Sequence edits in a minibinder designed against ClpS

The target was the bacterial ATP-dependent Clp protease adapter protein ClpS.

Target sequence: MSTEQPAVTVRPAVSFAVASDEELERPYRVIVQNDDVTPMDFVVIVLRVFFGLDLARAEQVMLTAHYEGRALVTVLPLQEAQERVYQAHHAAREAGYPLTFYLEPDEQ

Starting binder sequence: MSEEIKEALEEIKEALEEVKEELEKSEEEQATLVVDKSPDELYKIMPEAVKEFAKEYNIIIYRDPDGKIIFNLIKYKIQ

A model of the two together, with the target as the first chain:
């Protein structure tokens, strides 16, 4: 093998398997993505209801996402993050909004 | 957007369609797509890129510590 591959490598794999118990306990950053459709008040409600943020923090997160494109919501173990993101997505889609969250490992 | 990122995006969309088809044929409630070695630039555009799939499936996107992108497609329970 010669030098390292290009920065982008896509090798799709389809699996019905779930994350291991060890991975499910790892801390992940929950990130909210800005969109131009979801009302700011709805974002604040979702952050409070599904992620437990108080009003001031939820408004701060919502504004950061609005002006910077994305914002850190909170840090949770992967299992809990997936569950809360599922619920938040479901509530948003029921209301007709494309509000989206994604996750990253919490690395210090 | 670079041509490499654009090509990777197209490959990911094609793979998501295959995962969706396999999930719909199965009795499973969710399926996973794993994408190896992805730069931050590719990952950051994934929420927008999967917007149409997100209308039919609850898609949870995360990155594992090795830098892989994980897509977890979960059926909405509308009964």

All structures and outcomes described here came from computational prediction, and none from an experimental measurement.

1. The edits A15S, A31L and Y76V were made to the starting binder, which served as the parent sequence. Computed binding went down sharply, and the parent was kept. In the parent, A31 on the first strand lay against target F16 and the loop residue Y76 against target H90, while A15 in the first helix had no stable contact. The new design could not be placed reliably on ClpS. Leucine may have crowded the first site, or valine may have offered too little surface at the second, but the edits were not tested separately.

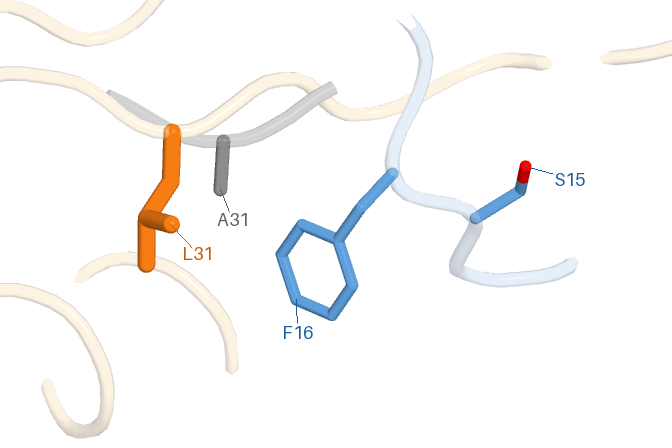
Binder edit A31L near target S15 and F16, with the old side chain in gray, the new one in orange and target residues in blue. Each close-up shows one of several predicted models, with close polar atoms joined by dashes; the text counts only contacts that most of the models share.

2. A design carrying E4Q, E28R, K37L and P39I was, by the model, about as likely to bind as the parent sequence, and was not adopted. Binder Q4 only grazed the target, and R28 lay against target F16 as the glutamate had. The two hydrophobic replacements gained firmer contacts, L37 with target V8 and I39 with target Y102. Among other shifts, however, binder Y43 lost its hydrogen bond to the backbone of target L103, and binder P47 left target Y102. The gains and losses may have cancelled.

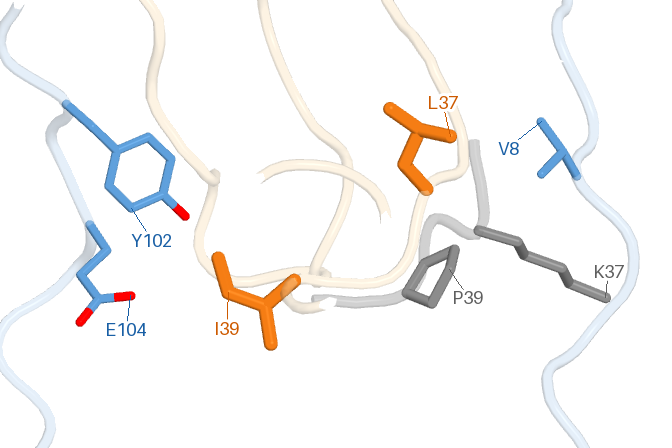
Binder edits K37L and P39I with target V8, Y102 and E104, the old binder superimposed on the new pose.

3. The single edit Y76W lowered computed binding and was discarded. The binder's tyrosine had rested on target H90, whereas tryptophan spread across H89, H90 and R93 of the same target helix. At the same time, target Y86 lost both its backbone hydrogen bond with binder N58 and its contact with binder I60. The larger ring appeared to gain its contacts at the expense of the fit of the binder's second strand.

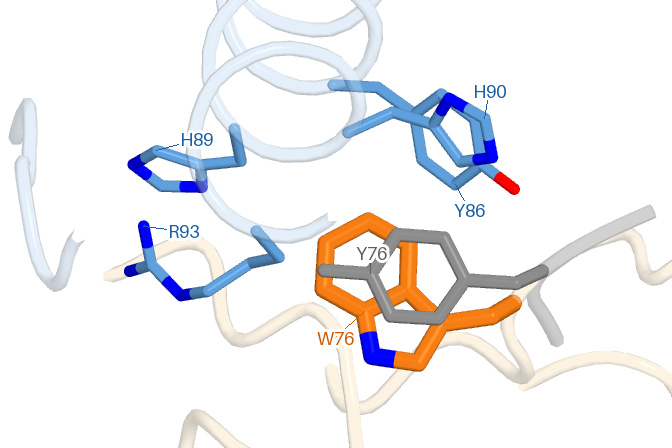
Binder edit Y76W beside target Y86, H89, H90 and R93.

4. With N58F alone, the model rated the binder far less likely to bind, so the parent sequence stood. Binder N58, on the second strand, had nestled against target Y86 and H89, hydrogen bonding to H89 and to the backbone of Y86. Phenylalanine is much bulkier and its side chain can make neither bond. No dependable complex was predicted, which suggested that the small amide helped to anchor the binder on this helix.

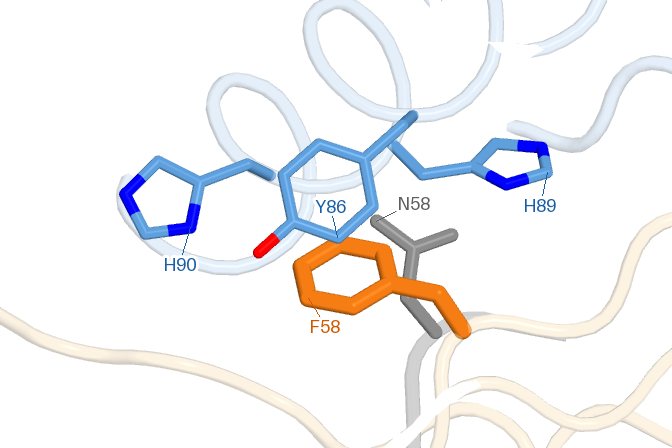
Binder edit N58F with target Y86, H89 and H90.

5. Y62F and P65D were introduced together, and computed binding went down. Neither was kept. Binder Y62, on the second strand, had contacted target Y28, L78 and L103, and P65 in the following loop had contacted target R26 and P105. The new binding position was too uncertain for contacts to be assigned. Phenylalanine preserved the aromatic ring, whereas aspartate replaced a rigid, nonpolar residue with a charged one. P65D was thus the larger chemical change, although its effect was not isolated.

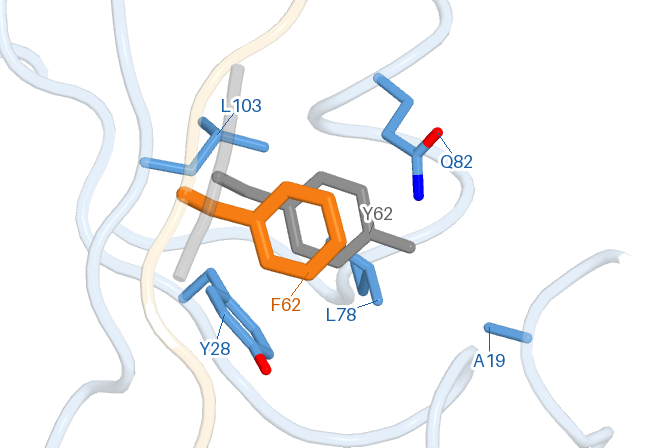
Binder edit Y62F among target A19, Y28, L78, Q82 and L103.

6. The pair V34I and N58D caused a large fall in computed binding and was dropped. Binder V34, on the first strand, had only brushed target R11, and the new design had no reliable placement. Aspartate is close to asparagine in shape but lacks the amide that donates a hydrogen bond to a backbone carbonyl such as that of target Y86. Together with design 4, this suggested that position 58 needed a donor as well as a compact shape, though V34I could have contributed.

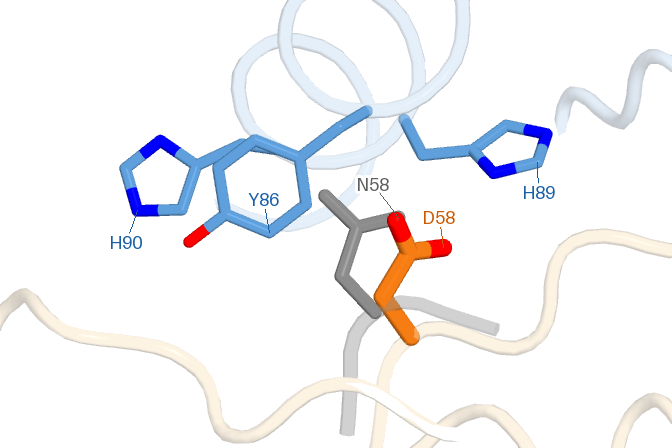
Binder edit N58D with target Y86, H89 and H90.

7. K51R made the binder more likely to bind, by the model, and this design became the parent sequence. Lysine at this position in the second helix had made no lasting contact with ClpS, while arginine lay against target P98. The positive charge was unchanged, so the benefit probably came from arginine's longer reach and its flat guanidinium group, which can rest against a proline ring.

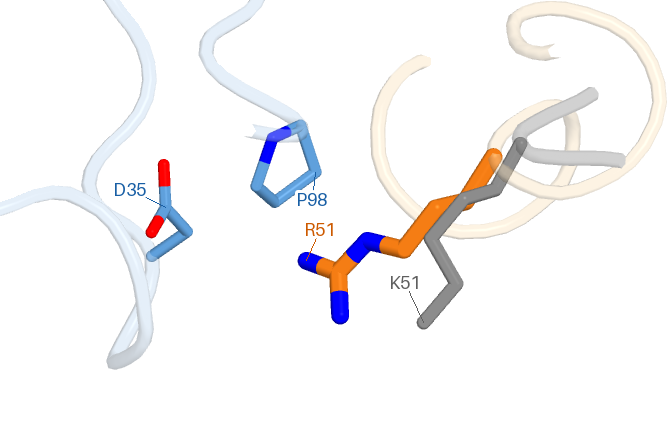
Binder edit K51R near target D35 and P98.

8. When V19W and R63W were added, computed binding went down steeply, and both were rejected. In the parent, V19 in the first helix had been at the margin of contact with target V14. Binder R63, on the second strand, had paired backbone to backbone with target L103 and leaned on target P105. The model found no convincing arrangement for the new complex. A bulky indole could have disturbed either that strand pairing or the packing of the first helix.

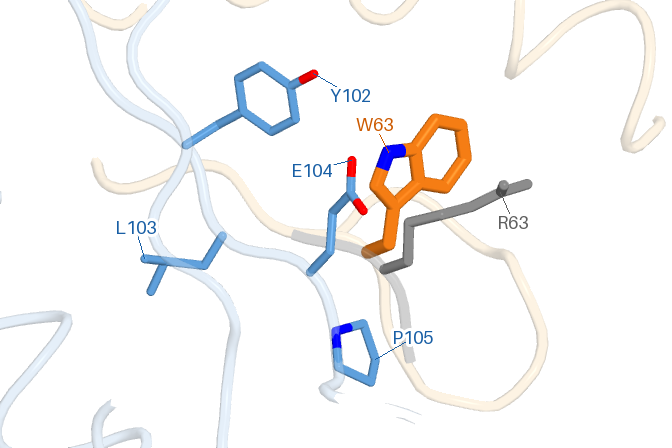
Binder edit R63W alongside target Y102, L103, E104 and P105.

9. E7K, Y62V and I78F together raised computed binding, and all three passed into the parent sequence. Binder position 7, in the first helix, had no stable target contact before or after. V62 kept the contacts with target Y28 and L103 but no longer reached L78, so an aromatic ring was dispensable there. Near the binder's C terminus, F78 met target H90 and E94, where isoleucine had made no steady contact. Binder Y43 also traded its hydrogen bond with the backbone of target L103 for one with E104, and binder S26 left target F16. The added aromatic contact was a plausible, but unisolated, source of the gain.

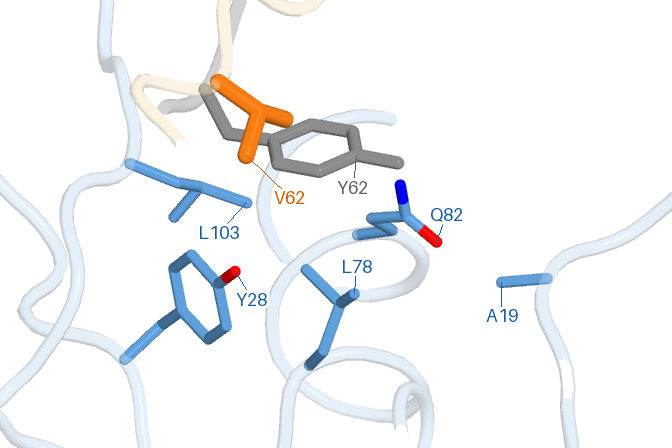
Binder edit Y62V among target A19, Y28, L78, Q82 and L103.

10. The design with D36E and D64T was more likely to bind, by the model, and replaced the parent sequence. Binder D36, on the first strand, had formed a salt bridge with target R11 in the starting complex, but in the parent it merely skimmed target T9. Glutamate restored the bridge, presumably helped by its extra methylene group. Position 64, on the second strand, stayed in marginal contact with target Y28 and P105. The contacts therefore pointed to D36E, without excluding an effect of threonine on strand stability.

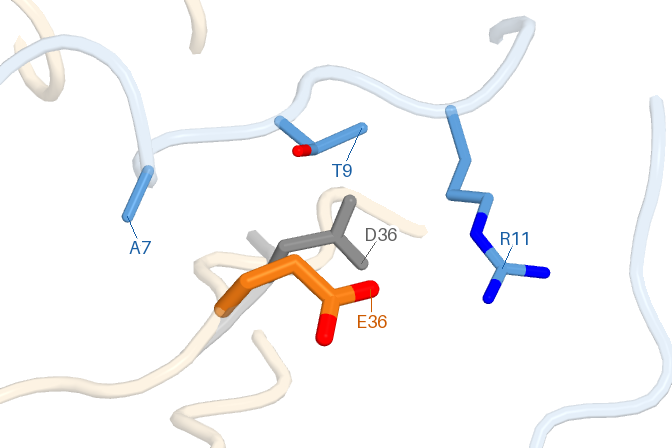
Binder edit D36E near target A7, T9 and R11.

11. Computed binding went down with A54G alone, and the parent sequence was retained. Both alanine and glycine at this site in the second helix made a hydrogen bond through their backbone to target R93. Farther away, binder I61 lost contact with target Y102, and binder R63 with target P105. Removing the methyl group may have altered how the helix supported the second strand in this sequence, but the local contacts did not explain the decline.

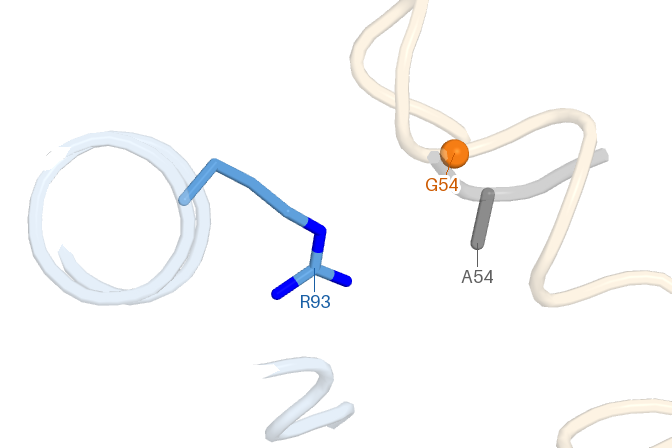
Binder edit A54G beside target R93.

12. E22A, S26W, P47S and N58L were combined in a design that the model found far less likely to bind, and none was carried forward. Binder E22 in the first helix and S26 in the next loop had made little or no contact, while P47 in the second helix had rested on target Q33 and Y102. No trustworthy binding position emerged. Leucine is near asparagine in size but cannot reproduce its hydrogen bonds to target Y86 and H89. The result agreed with the other replacements of N58, although four simultaneous edits prevented firm attribution.

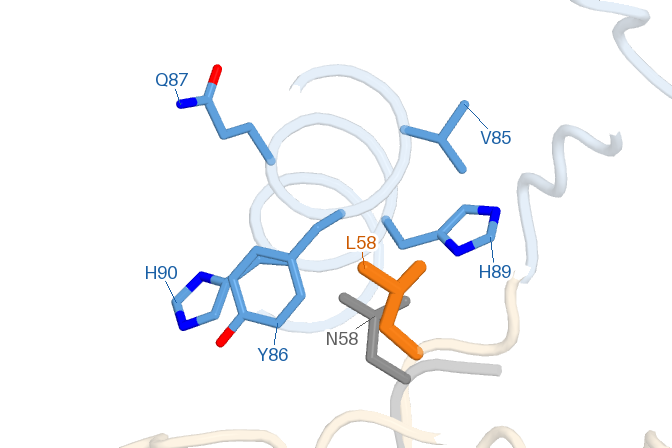
Binder edit N58L with target V85, Y86, Q87, H89 and H90, the variant superimposed on the earlier design's pose.

13. Y76W was made again, now in the parent sequence from design 10, and computed binding fell markedly. Tyrosine was kept. In this parent, binder Y76 already touched target H90 and R93, so tryptophan added only H89, while the backbone hydrogen bond from binder A54 to target R93 disappeared. As in design 3, wider contact by the indole coincided with a loss elsewhere along the target helix, suggesting that the ring was too large for the site.

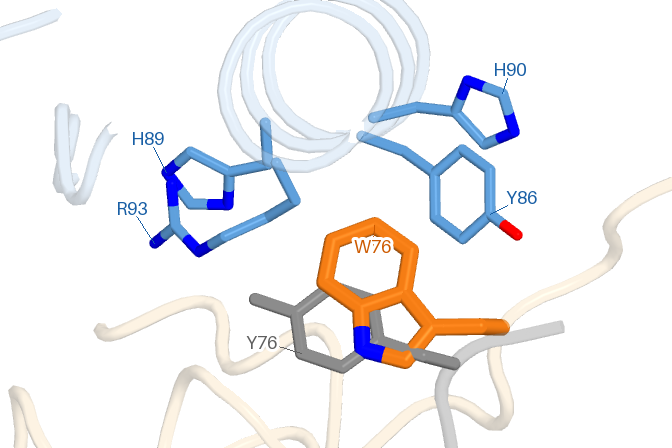
Binder edit Y76W with target Y86, H89, H90 and R93.

14. A design with T32N, V62Y, R63F and F78I was much less likely to bind, by the model, and was set aside. Binder N32, on the first strand, gained hydrogen bonds to the backbone of target S15 and A17, and Y62 again reached target L78. F63 kept the strand pairing with target L103, added a backbone hydrogen bond to Y28 and touched Y102 in place of P105. In contrast, I78 gave up phenylalanine's contacts with target H90, R93 and E94. The binder's second helix also lost links, from Y43, P47 and R51 to target E104, Q33 and P98, respectively. These losses apparently outweighed the gains along the strands.

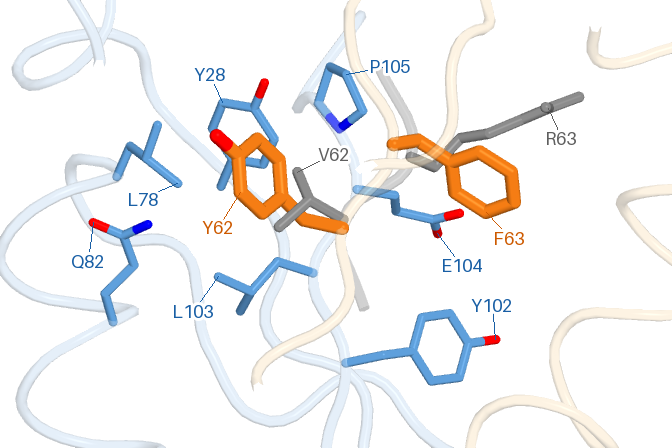
Binder edits R63F and V62Y with target Y28, L78, Q82 and Y102 to P105.

15. With Y43W, A54G, I59V and I61L, computed binding went up, and this design became the parent sequence. In the second helix, binder W43 retained the contact with target Y102 and a hydrogen bond to E104, for which the indole NH is a suitable donor. G54, and V59 and L61 on the second strand, made the same contacts as their predecessors. Elsewhere, binder R51 moved from target P98 to lie against Q33 and hydrogen bond to the backbone of N34, and binder V34 met target V18. The edits may have jointly adjusted the fit of helix against strand. A54G, unfavorable alone, was at least tolerated in this company.

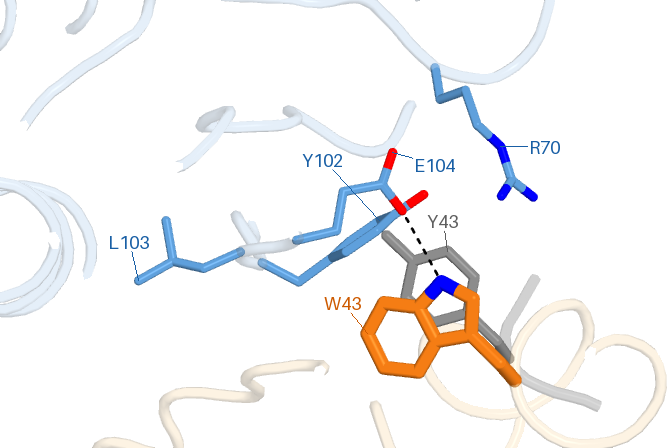
Binder edit Y43W near target R70, Y102, L103 and E104.

16. The edit Y76N sent computed binding far down and was not retained. Binder Y76 had lain against target H90 and R93 and hydrogen bonded to R93, whereas the shorter asparagine reached only H90. The backbone of neighboring binder K77 also lost its hydrogen bond to target H90, and a new contact between binder K55 and target P98 evidently did not compensate. Tyrosine seemed to provide a suitable length, a flat surface and a polar tip without the bulk of tryptophan.

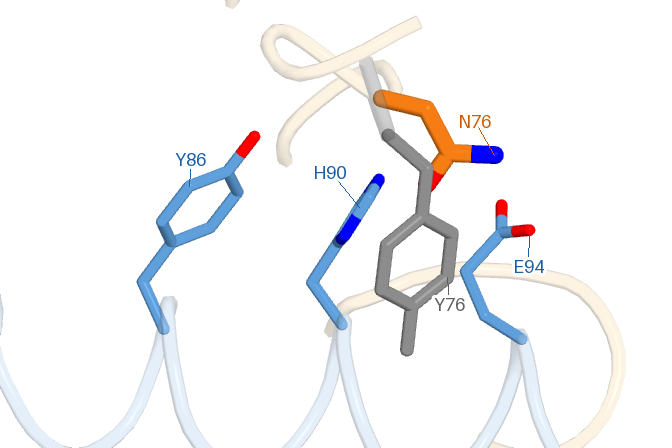
Binder edit Y76N with target Y86, H90 and E94, the old binder superimposed on the new pose.

The best design overall was design 15, which differed from the starting binder by E7K, D36E, Y43W, K51R, A54G, I59V, I61L, Y62V, D64T and I78F. By the model it was far more likely to bind than the start, and its interface was predicted with confidence.

Final binder sequence: MSEEIKKALEEIKEALEEVKEELEKSEEEQATLVVEKSPDELWKIMPEAVREFGKEYNVILVRTPDGKIIFNLIKYKFQ

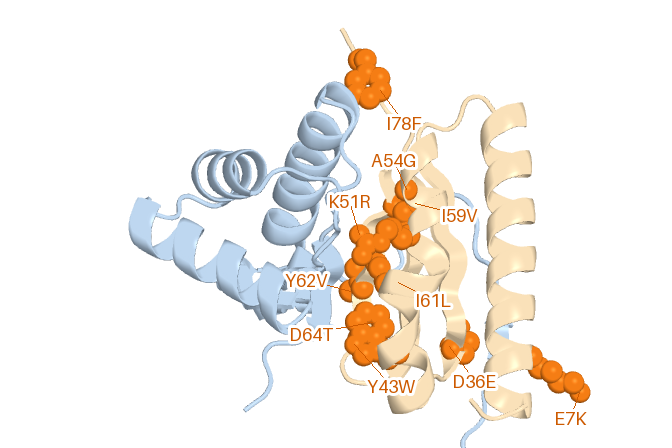
The whole final complex, with ClpS in pale blue, the binder in pale orange and side chains that differ from the start as orange spheres.

Taken together, the predictions favored a binder whose second strand paired with the backbone of target L103 through positions 61 and 63. Along that strand, they favored asparagine at 58 to hydrogen bond with target Y86 and H89, and a hydrophobic residue at 62 against target Y28 and L103, where valine sufficed. Binder I60 covered target Q82, V85 and Y86 but was never varied.

Around this core, the favored designs placed tyrosine at 76 and phenylalanine at 78 against the target helix bearing H90, R93 and E94. In the second helix, they had an aromatic hydrogen bond donor at 43, facing target Y102 and E104, and arginine at 51, the only edit to raise computed binding when made alone. Glutamate at 36 had weaker support, because its salt bridge was not among the final contacts.

The predictions disfavored hydrophobic or acidic replacements for N58, and both the larger and the smaller replacements tried for Y76. Designs that put an aromatic residue at 63 or removed proline from 47 or 65 also had lower computed binding, although those edits were only ever made alongside others.